# Swaps in a nanobody against an importin N-terminal domain-containing protein

Target, importin N-terminal domain-containing protein: MPVGGYFENMSWFPDEDGIRQTLDLLHNSQSTDTNVQRVVHEKLNELNNVPDFNKYLAFILTNAGSESDSTRSLSGLILKNNLKSHFKRCPPELISYIKDGCLRCISDSSPMIRSIVGILITTIVTSDGIQNWPELLCNF

Starting nanobody, numbered sequentially along the chain: QVQLVETGGGLVQPGGSLRLSCTASGFTVSKYDMTWYRQAPGKQRELVAVIFANSDRTNYTDSVRGRFTISRDNTKNMVYLQMNSLKPEDTAVYYCNVNAGTSWGQGTQVTVSS

Structure prediction before any mutation:
């Protein structure tokens, strides 16, 4: 039995602890408590350049349908800002993950989520070029 | 250094209108996504409206679409939320936010009650 393809072909998948920590951060970013907000701001500055953090942000935007539009939208806006600031430093697998999620959410039932996904698509196309995203071309 | 101050809240009867203002300092409002959120007692804070960086593109949560309008005035460095046809379920503290992790102020209370 071939062992090849076993671990090299696995897509990134969020673990529950990472999801929970990211959700806690997003929820706390909405606190009126000044001390909580300062801690969150410092943590976001630390994490915004970390590729796995950005995968969690993408997961929450595109897969966490049980979360409020507010939390999903905040996740997407932070992700957009990180992509605009650091696109060249984003690993290709992060960009692929985000692309797949955006395509799934073009038809999200929430107009707010669709708008944020649209802005993400534009950000990626502007930074990477539309030729590097053939799946988008097939949908338009 | 970045500050957002919300004003314009108050008590209004159903069907009434209010205009909320968000005064920004420490950054240029046109360069960032600007959002309004609201939080009713006992509920999670919810996104109400967004106006996107470097554009006039806007969007709204479904419960306020057609009644609320987000806008900005770049000469005054301010963001507004015009709220028309107010309903009791719009009662909440309203917060302005900038998409760069800016702190949330104390917000401004909107109460819609007869």

All structures and binding outcomes here are computational estimates, and none has been measured.

1. In the starting nanobody, the first reference, Asp33 touches target Leu77 and forms a salt bridge with target Lys80. Binder Phe52 rests on target Ser115, Ile116 and Ile119, and binder Ala100 grazes target His41. How do D33L, F52W and A100P together affect binding? Prediction: Very unfavourably. The variant has no reliable pose. Losing the salt bridge is a plausible cause, though the swaps cannot be judged separately.

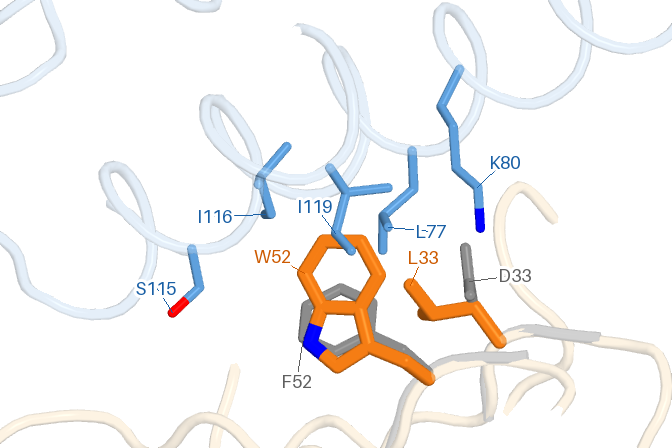
F52W and D33L on the reference pose, with old side chains gray, new ones orange, and target Leu77, Lys80, Ser115, Ile116 and Ile119 blue. Dashes in these pictures mark polar contacts in a single prediction; only those that persist from model to model count as bonds in the text.

2. Binder Thr28, in CDR1, has no lasting target contact, while Asn59, in CDR2, lies against target Pro111, Met112 and Ser115, hydrogen bonding to the proline's backbone and the serine. Is the variant with T28D and N59Q the better binder? Prediction: Yes, and it becomes the reference. Gln59 keeps the same contacts and Asp28 gains none, so the contacts leave the improvement unexplained.

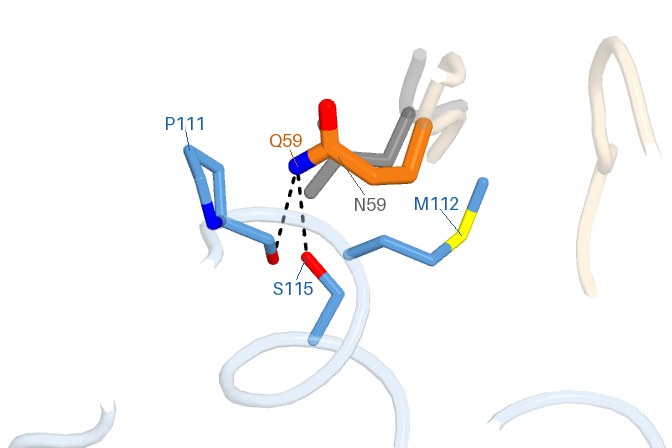
N59Q beside target Pro111, Met112 and Ser115.

3. Binder Phe52, in CDR2, covers target Ser115, Ile116 and Ile119. Does F52L strengthen or weaken binding? Prediction: It weakens it greatly. Leucine reaches only Ile119, and binder Val50 loses target Met112. The smaller side chain probably cannot span this largely hydrophobic helix face as the ring does.

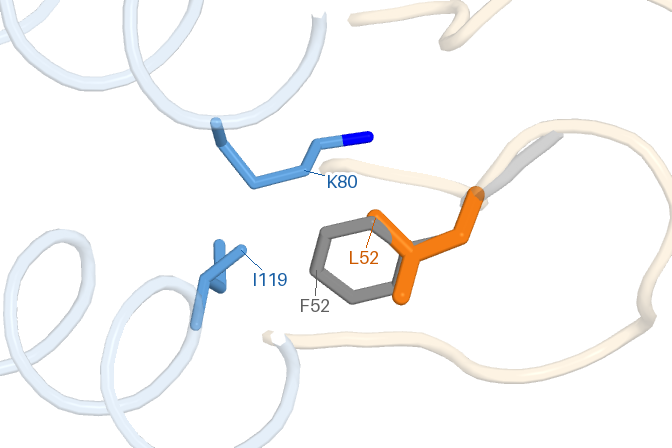
F52L near target Lys80 and Ile119, with the old binder laid onto the new pose.

4. Binder Asp33 pairs with target Lys80, binder Thr35 brushes target Leu77, and binder Gln59 hydrogen bonds to target Pro111 and Ser115. If D33V, T35F and Q59F are made, does binding suffer? Prediction: Yes, severely. No dependable pose emerges. Hydrophobic side chains cannot replace the salt bridge or hydrogen bonds, which may account for the loss.

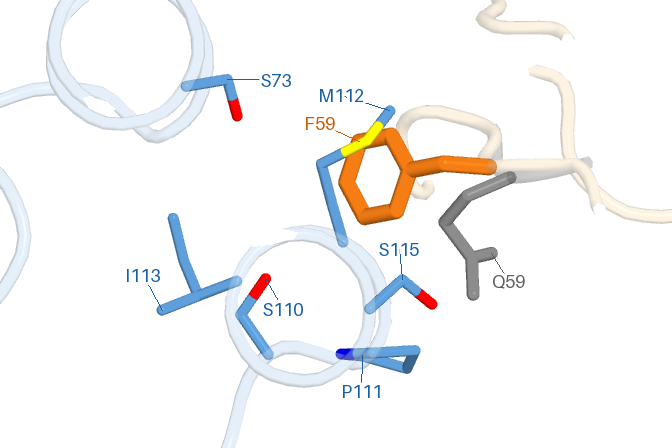
Q59F on the reference pose, among target residues including Pro111, Met112 and Ser115.

5. Binder Gln59 touches target Met112 and hydrogen bonds to target Ser115 and the Pro111 backbone. What is the effect of Q59L alone? Prediction: Unfavourable, as binding suffers. Leucine contacts target Met112, Ser115 and Ile116 without hydrogen bonding. Binder Thr102 gains a backbone hydrogen bond to target His41, but binder Val50 and Phe52 lose packing. The amide seems to help seat its CDR2 neighbours.

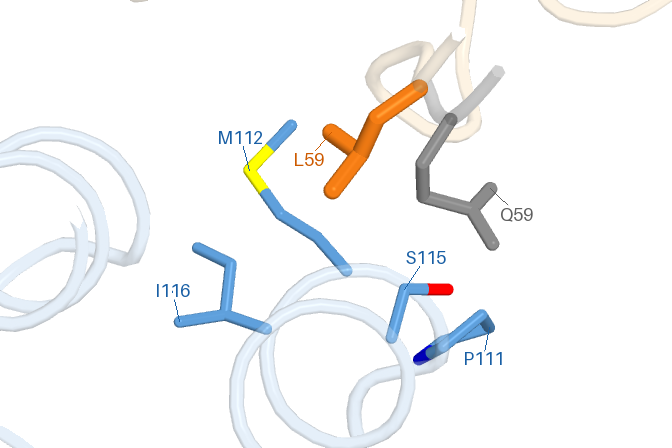
Q59L with target Pro111, Met112, Ser115 and Ile116.

6. Binder Asp33, in CDR1, forms the salt bridge to target Lys80. Is the D33R variant the better binder? Prediction: No, it is far worse. It finds no convincing pose. Arginine brings bulk and a positive charge toward the lysine, likely turning attraction into repulsion.

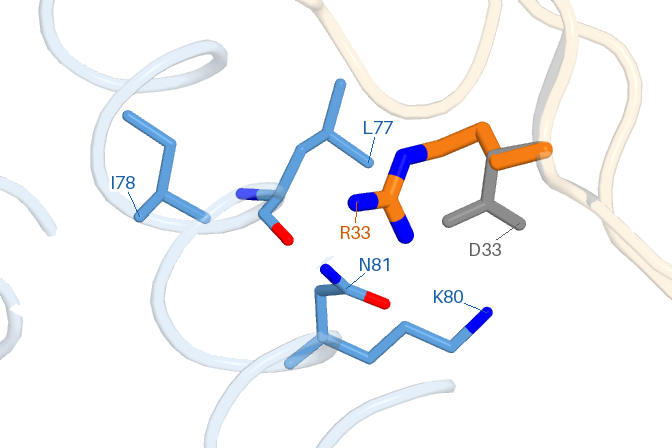
D33R on the reference pose, near target Leu77, Ile78, Lys80 and Asn81.

7. Binder Ala100, in CDR3, sits against target Leu77 and Ile78. Does A100G make binding stronger or weaker? Prediction: Stronger, and the swap joins the reference. Glycine has no persistent contact itself. However, binder Arg45 gains a hydrogen bond to the backbone of target Gln30, binder Trp104 meets that glutamine, and binder Thr102 reaches target Leu44. In this setting, a more flexible loop may let other residues settle.

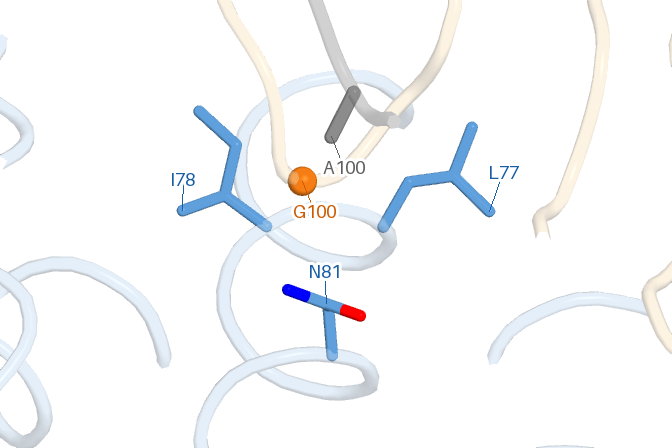
A100G beside target Leu77, Ile78 and Asn81.

8. Binder Ala53, in CDR2, only skims target Lys80 and Lys84. Would binding suffer with A53P? Prediction: Yes, badly. The pose becomes uncertain. Alanine has little contact to lose, so proline may instead distort the backbone next to binder Phe52.

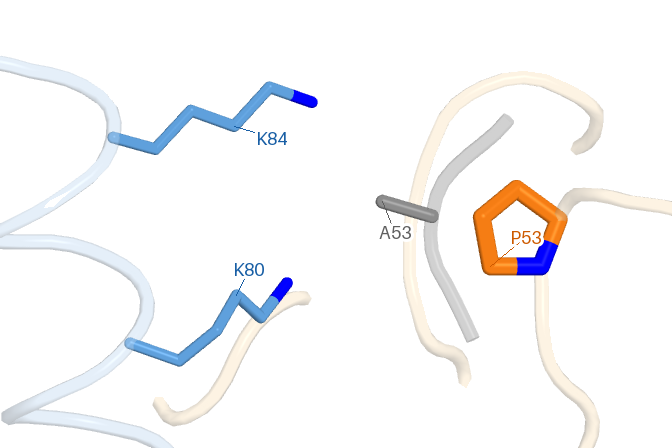
A53P near target Lys80 and Lys84.

9. Binder Tyr32 lightly touches target Asn81, binder Arg57 grazes target Ile119, and binder Ser103 has no regular partner. What do Y32W, R57K and S103D do to binding? Prediction: The effect is strongly unfavourable. Trp32 still only brushes the asparagine, while Lys57 and Asp103 hold no contacts. Binder Arg45 picks up target Thr32, but the contacts that arrived with A100G disappear. The swapped residues' own contacts do not explain so large a drop.

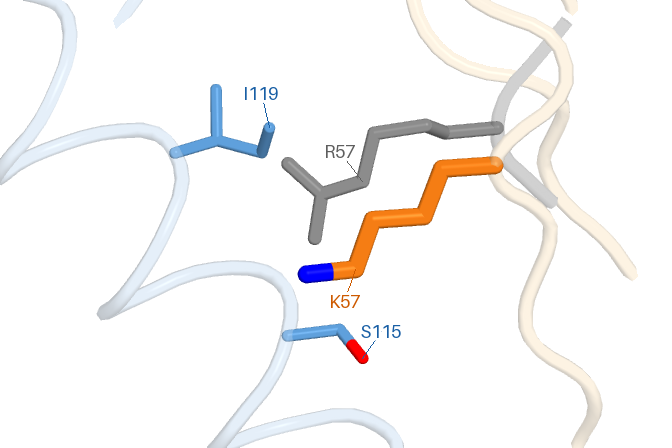
R57K with target Ser115 and Ile119.

10. Binder Phe52 lies on target Ser115, Ile116 and Ile119, and binder Asn99 skims target Leu77 and Asn81. Binder Thr102 touches target Leu44 and hydrogen bonds to target His41. Do F52W, N99S and T102I give a better binder? Prediction: No, a much worse one. Trp52 and Ile102 keep the old packing, and both Trp52 and Ser99 meet target Leu77. Yet the bond to His41 goes, as do the hydrogen bonds of binder Gln59. Extra packing apparently fails to offset these polar losses, though no single swap can be blamed.

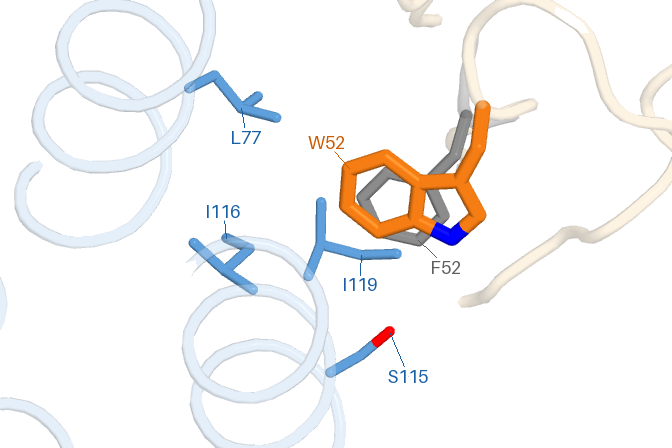
F52W against target Leu77, Ser115, Ile116 and Ile119.

11. Binder Phe52 spans target Ser115, Ile116 and Ile119, while binder Gly100 has no stable contact. Do F52L and G100Y strengthen or weaken binding? Prediction: They weaken it. Tyr100 finds target Leu74 and Leu77, but Leu52 again retains only Ile119. Binder Leu47 and Val50 lose target Met112, and binder Asp62 hydrogen bonds to target Ser110 while nearing target Asp69. Thinner hydrophobic cover and neighbouring negative charges may both contribute.

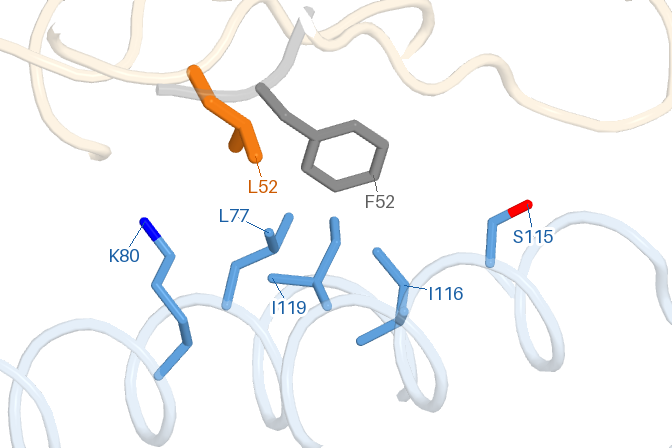
F52L with target Leu77, Lys80, Ser115, Ile116 and Ile119.

12. Binder Tyr32 and Thr35 brush target Asn81 and Leu77 respectively, and binder Thr102 contacts target His41 and Leu44, hydrogen bonding to the histidine. If Y32S, T35Y and T102H are made, does binding suffer? Prediction: Yes, heavily. There is no trustworthy pose to interpret. Rings in place of the small threonines could crowd the interface, but the cause is unresolved.

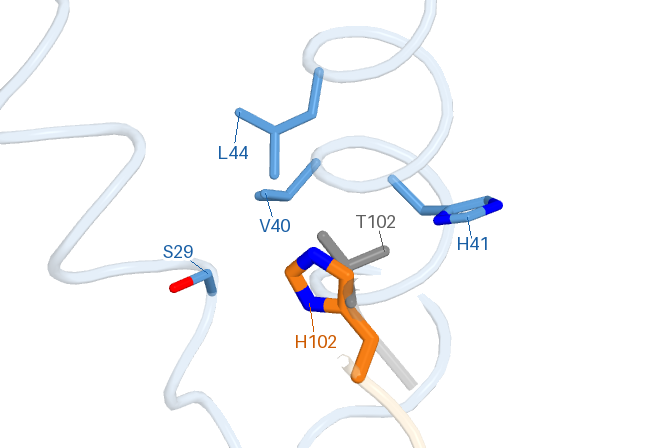
T102H near target Ser29, Val40, His41 and Leu44.

13. Binder Phe52 covers target Ser115, Ile116 and Ile119, binder Gln59 hydrogen bonds to target Pro111 and Ser115, and binder Asn99 grazes target Leu77 and Asn81. How does binding respond to F52L, Q59L and N99F? Prediction: Unfavourably. The pose shifts, with Phe99 on target Leu74, Leu77 and Ile78. Leu59 takes over the former partners of Phe52, and Leu52 keeps only Ile119. The glutamine's hydrogen bonds vanish, and binder Arg45 leaves target Gln30. The new hydrophobic contacts seem a poor exchange for the original fit.

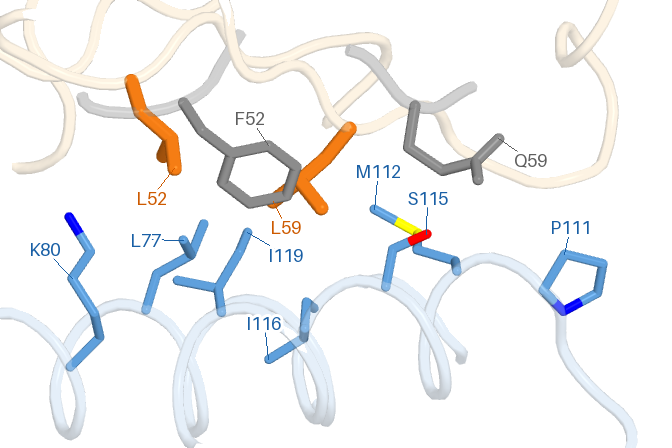
Q59L and F52L among target residues including Pro111, Met112, Ser115, Ile116 and Ile119.

14. Binder Gly101, in CDR3, has no consistent target contact. Is the G101P variant the better binder? Prediction: Yes, and it becomes the reference. Proline just reaches target His41. Binder Asn99 gains a hydrogen bond to the backbone of target Leu77, while binder Thr102 loses target His41 and Leu44. Proline restricts the backbone, so the benefit may come from holding the loop in a useful shape.

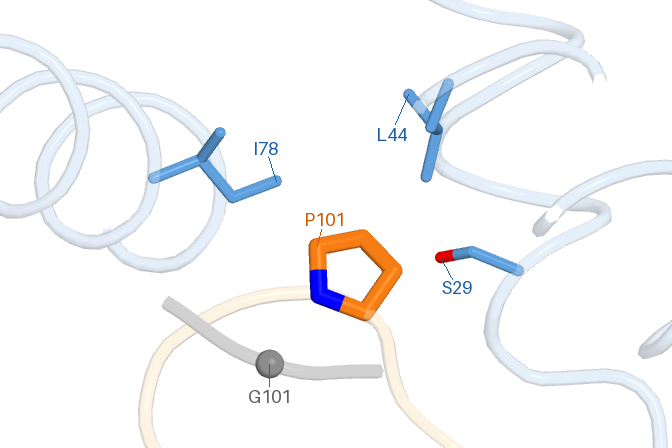
G101P near target Ser29, Leu44 and Ile78, with the old binder laid onto the new pose.

15. Binder Asp33 touches target Leu77 and pairs with target Lys80, binder Phe52 rests on target Ser115, Ile116 and Ile119, and binder Thr102 now skims target His41. Do D33Y, F52Y and T102V strengthen or weaken binding? Prediction: They weaken it sharply. As with every variant lacking Asp33, no reliable pose appears. The missing salt bridge is a likely contributor, though the other swaps may add harm.

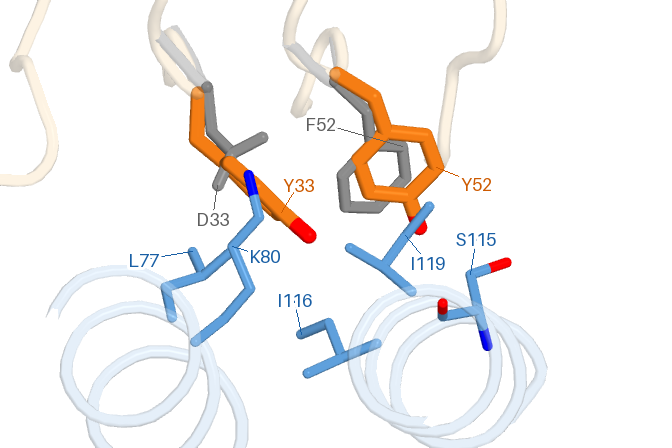
D33Y and F52Y on the reference pose, with target Leu77, Lys80, Ser115, Ile116 and Ile119.

16. Binder Thr35 lightly touches target Leu77, and binder Ser55 and Gly100 have no lasting contacts. Would binding suffer with T35S, S55G and G100A? Prediction: No, it improves, and these swaps are kept. Ser35 still brushes Leu77, Gly55 stays unengaged, and Ala100 grazes target Asn81. Binder Lys31 gains a backbone hydrogen bond to target Lys84, and binder Val50 and Phe52 meet target Leu77 as binder Asn99 leaves it. The gain probably reflects loop rearrangement, with no swap isolated. The return of alanine suggests that Gly100 is not essential.

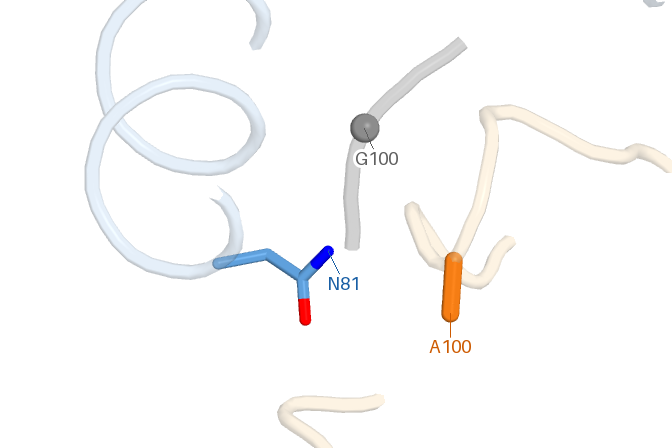
G100A beside target Asn81, with the old binder laid onto the new pose.

Variant 16 is the best overall and is predicted to bind far better than the start, with a confidently modelled interface. It carries T28D, T35S, S55G, N59Q and G101P.

Final sequence: QVQLVETGGGLVQPGGSLRLSCTASGFDVSKYDMSWYRQAPGKQRELVAVIFANGDRTQYTDSVRGRFTISRDNTKNMVYLQMNSLKPEDTAVYYCNVNAPTSWGQGTQVTVSS

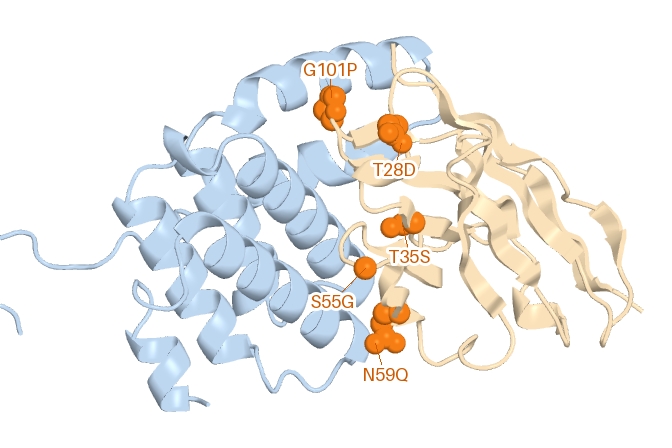
The final complex, with the target pale blue, the binder pale orange and side chains that differ from the start as orange spheres.

What does this target want from a binder? The predictions favour an acidic side chain at binder position 33, facing target Lys80. They favour phenylalanine at 52, spread over target Leu77, Ser115, Ile116 and Ile119, and an amide at 59 that can hydrogen bond to target Ser115. Binder framework residues add support, although no swap tests them: Arg45 and Trp104 meet target Gln30, and Leu47 meets target Ser70 and Met112. In CDR3, the favoured designs have glycine or alanine at 100, and proline is preferred to glycine at 101.

The predictions argue against arginine at binder position 33, leucine at 52 or 59, and proline at 53. Aromatic residues at 35 and larger rings at 52 also warrant caution, though they appear only alongside other swaps. Above all, the predictions disfavour adding hydrophobic contact at the expense of the Asp33 salt bridge or hydrogen bonding at position 59.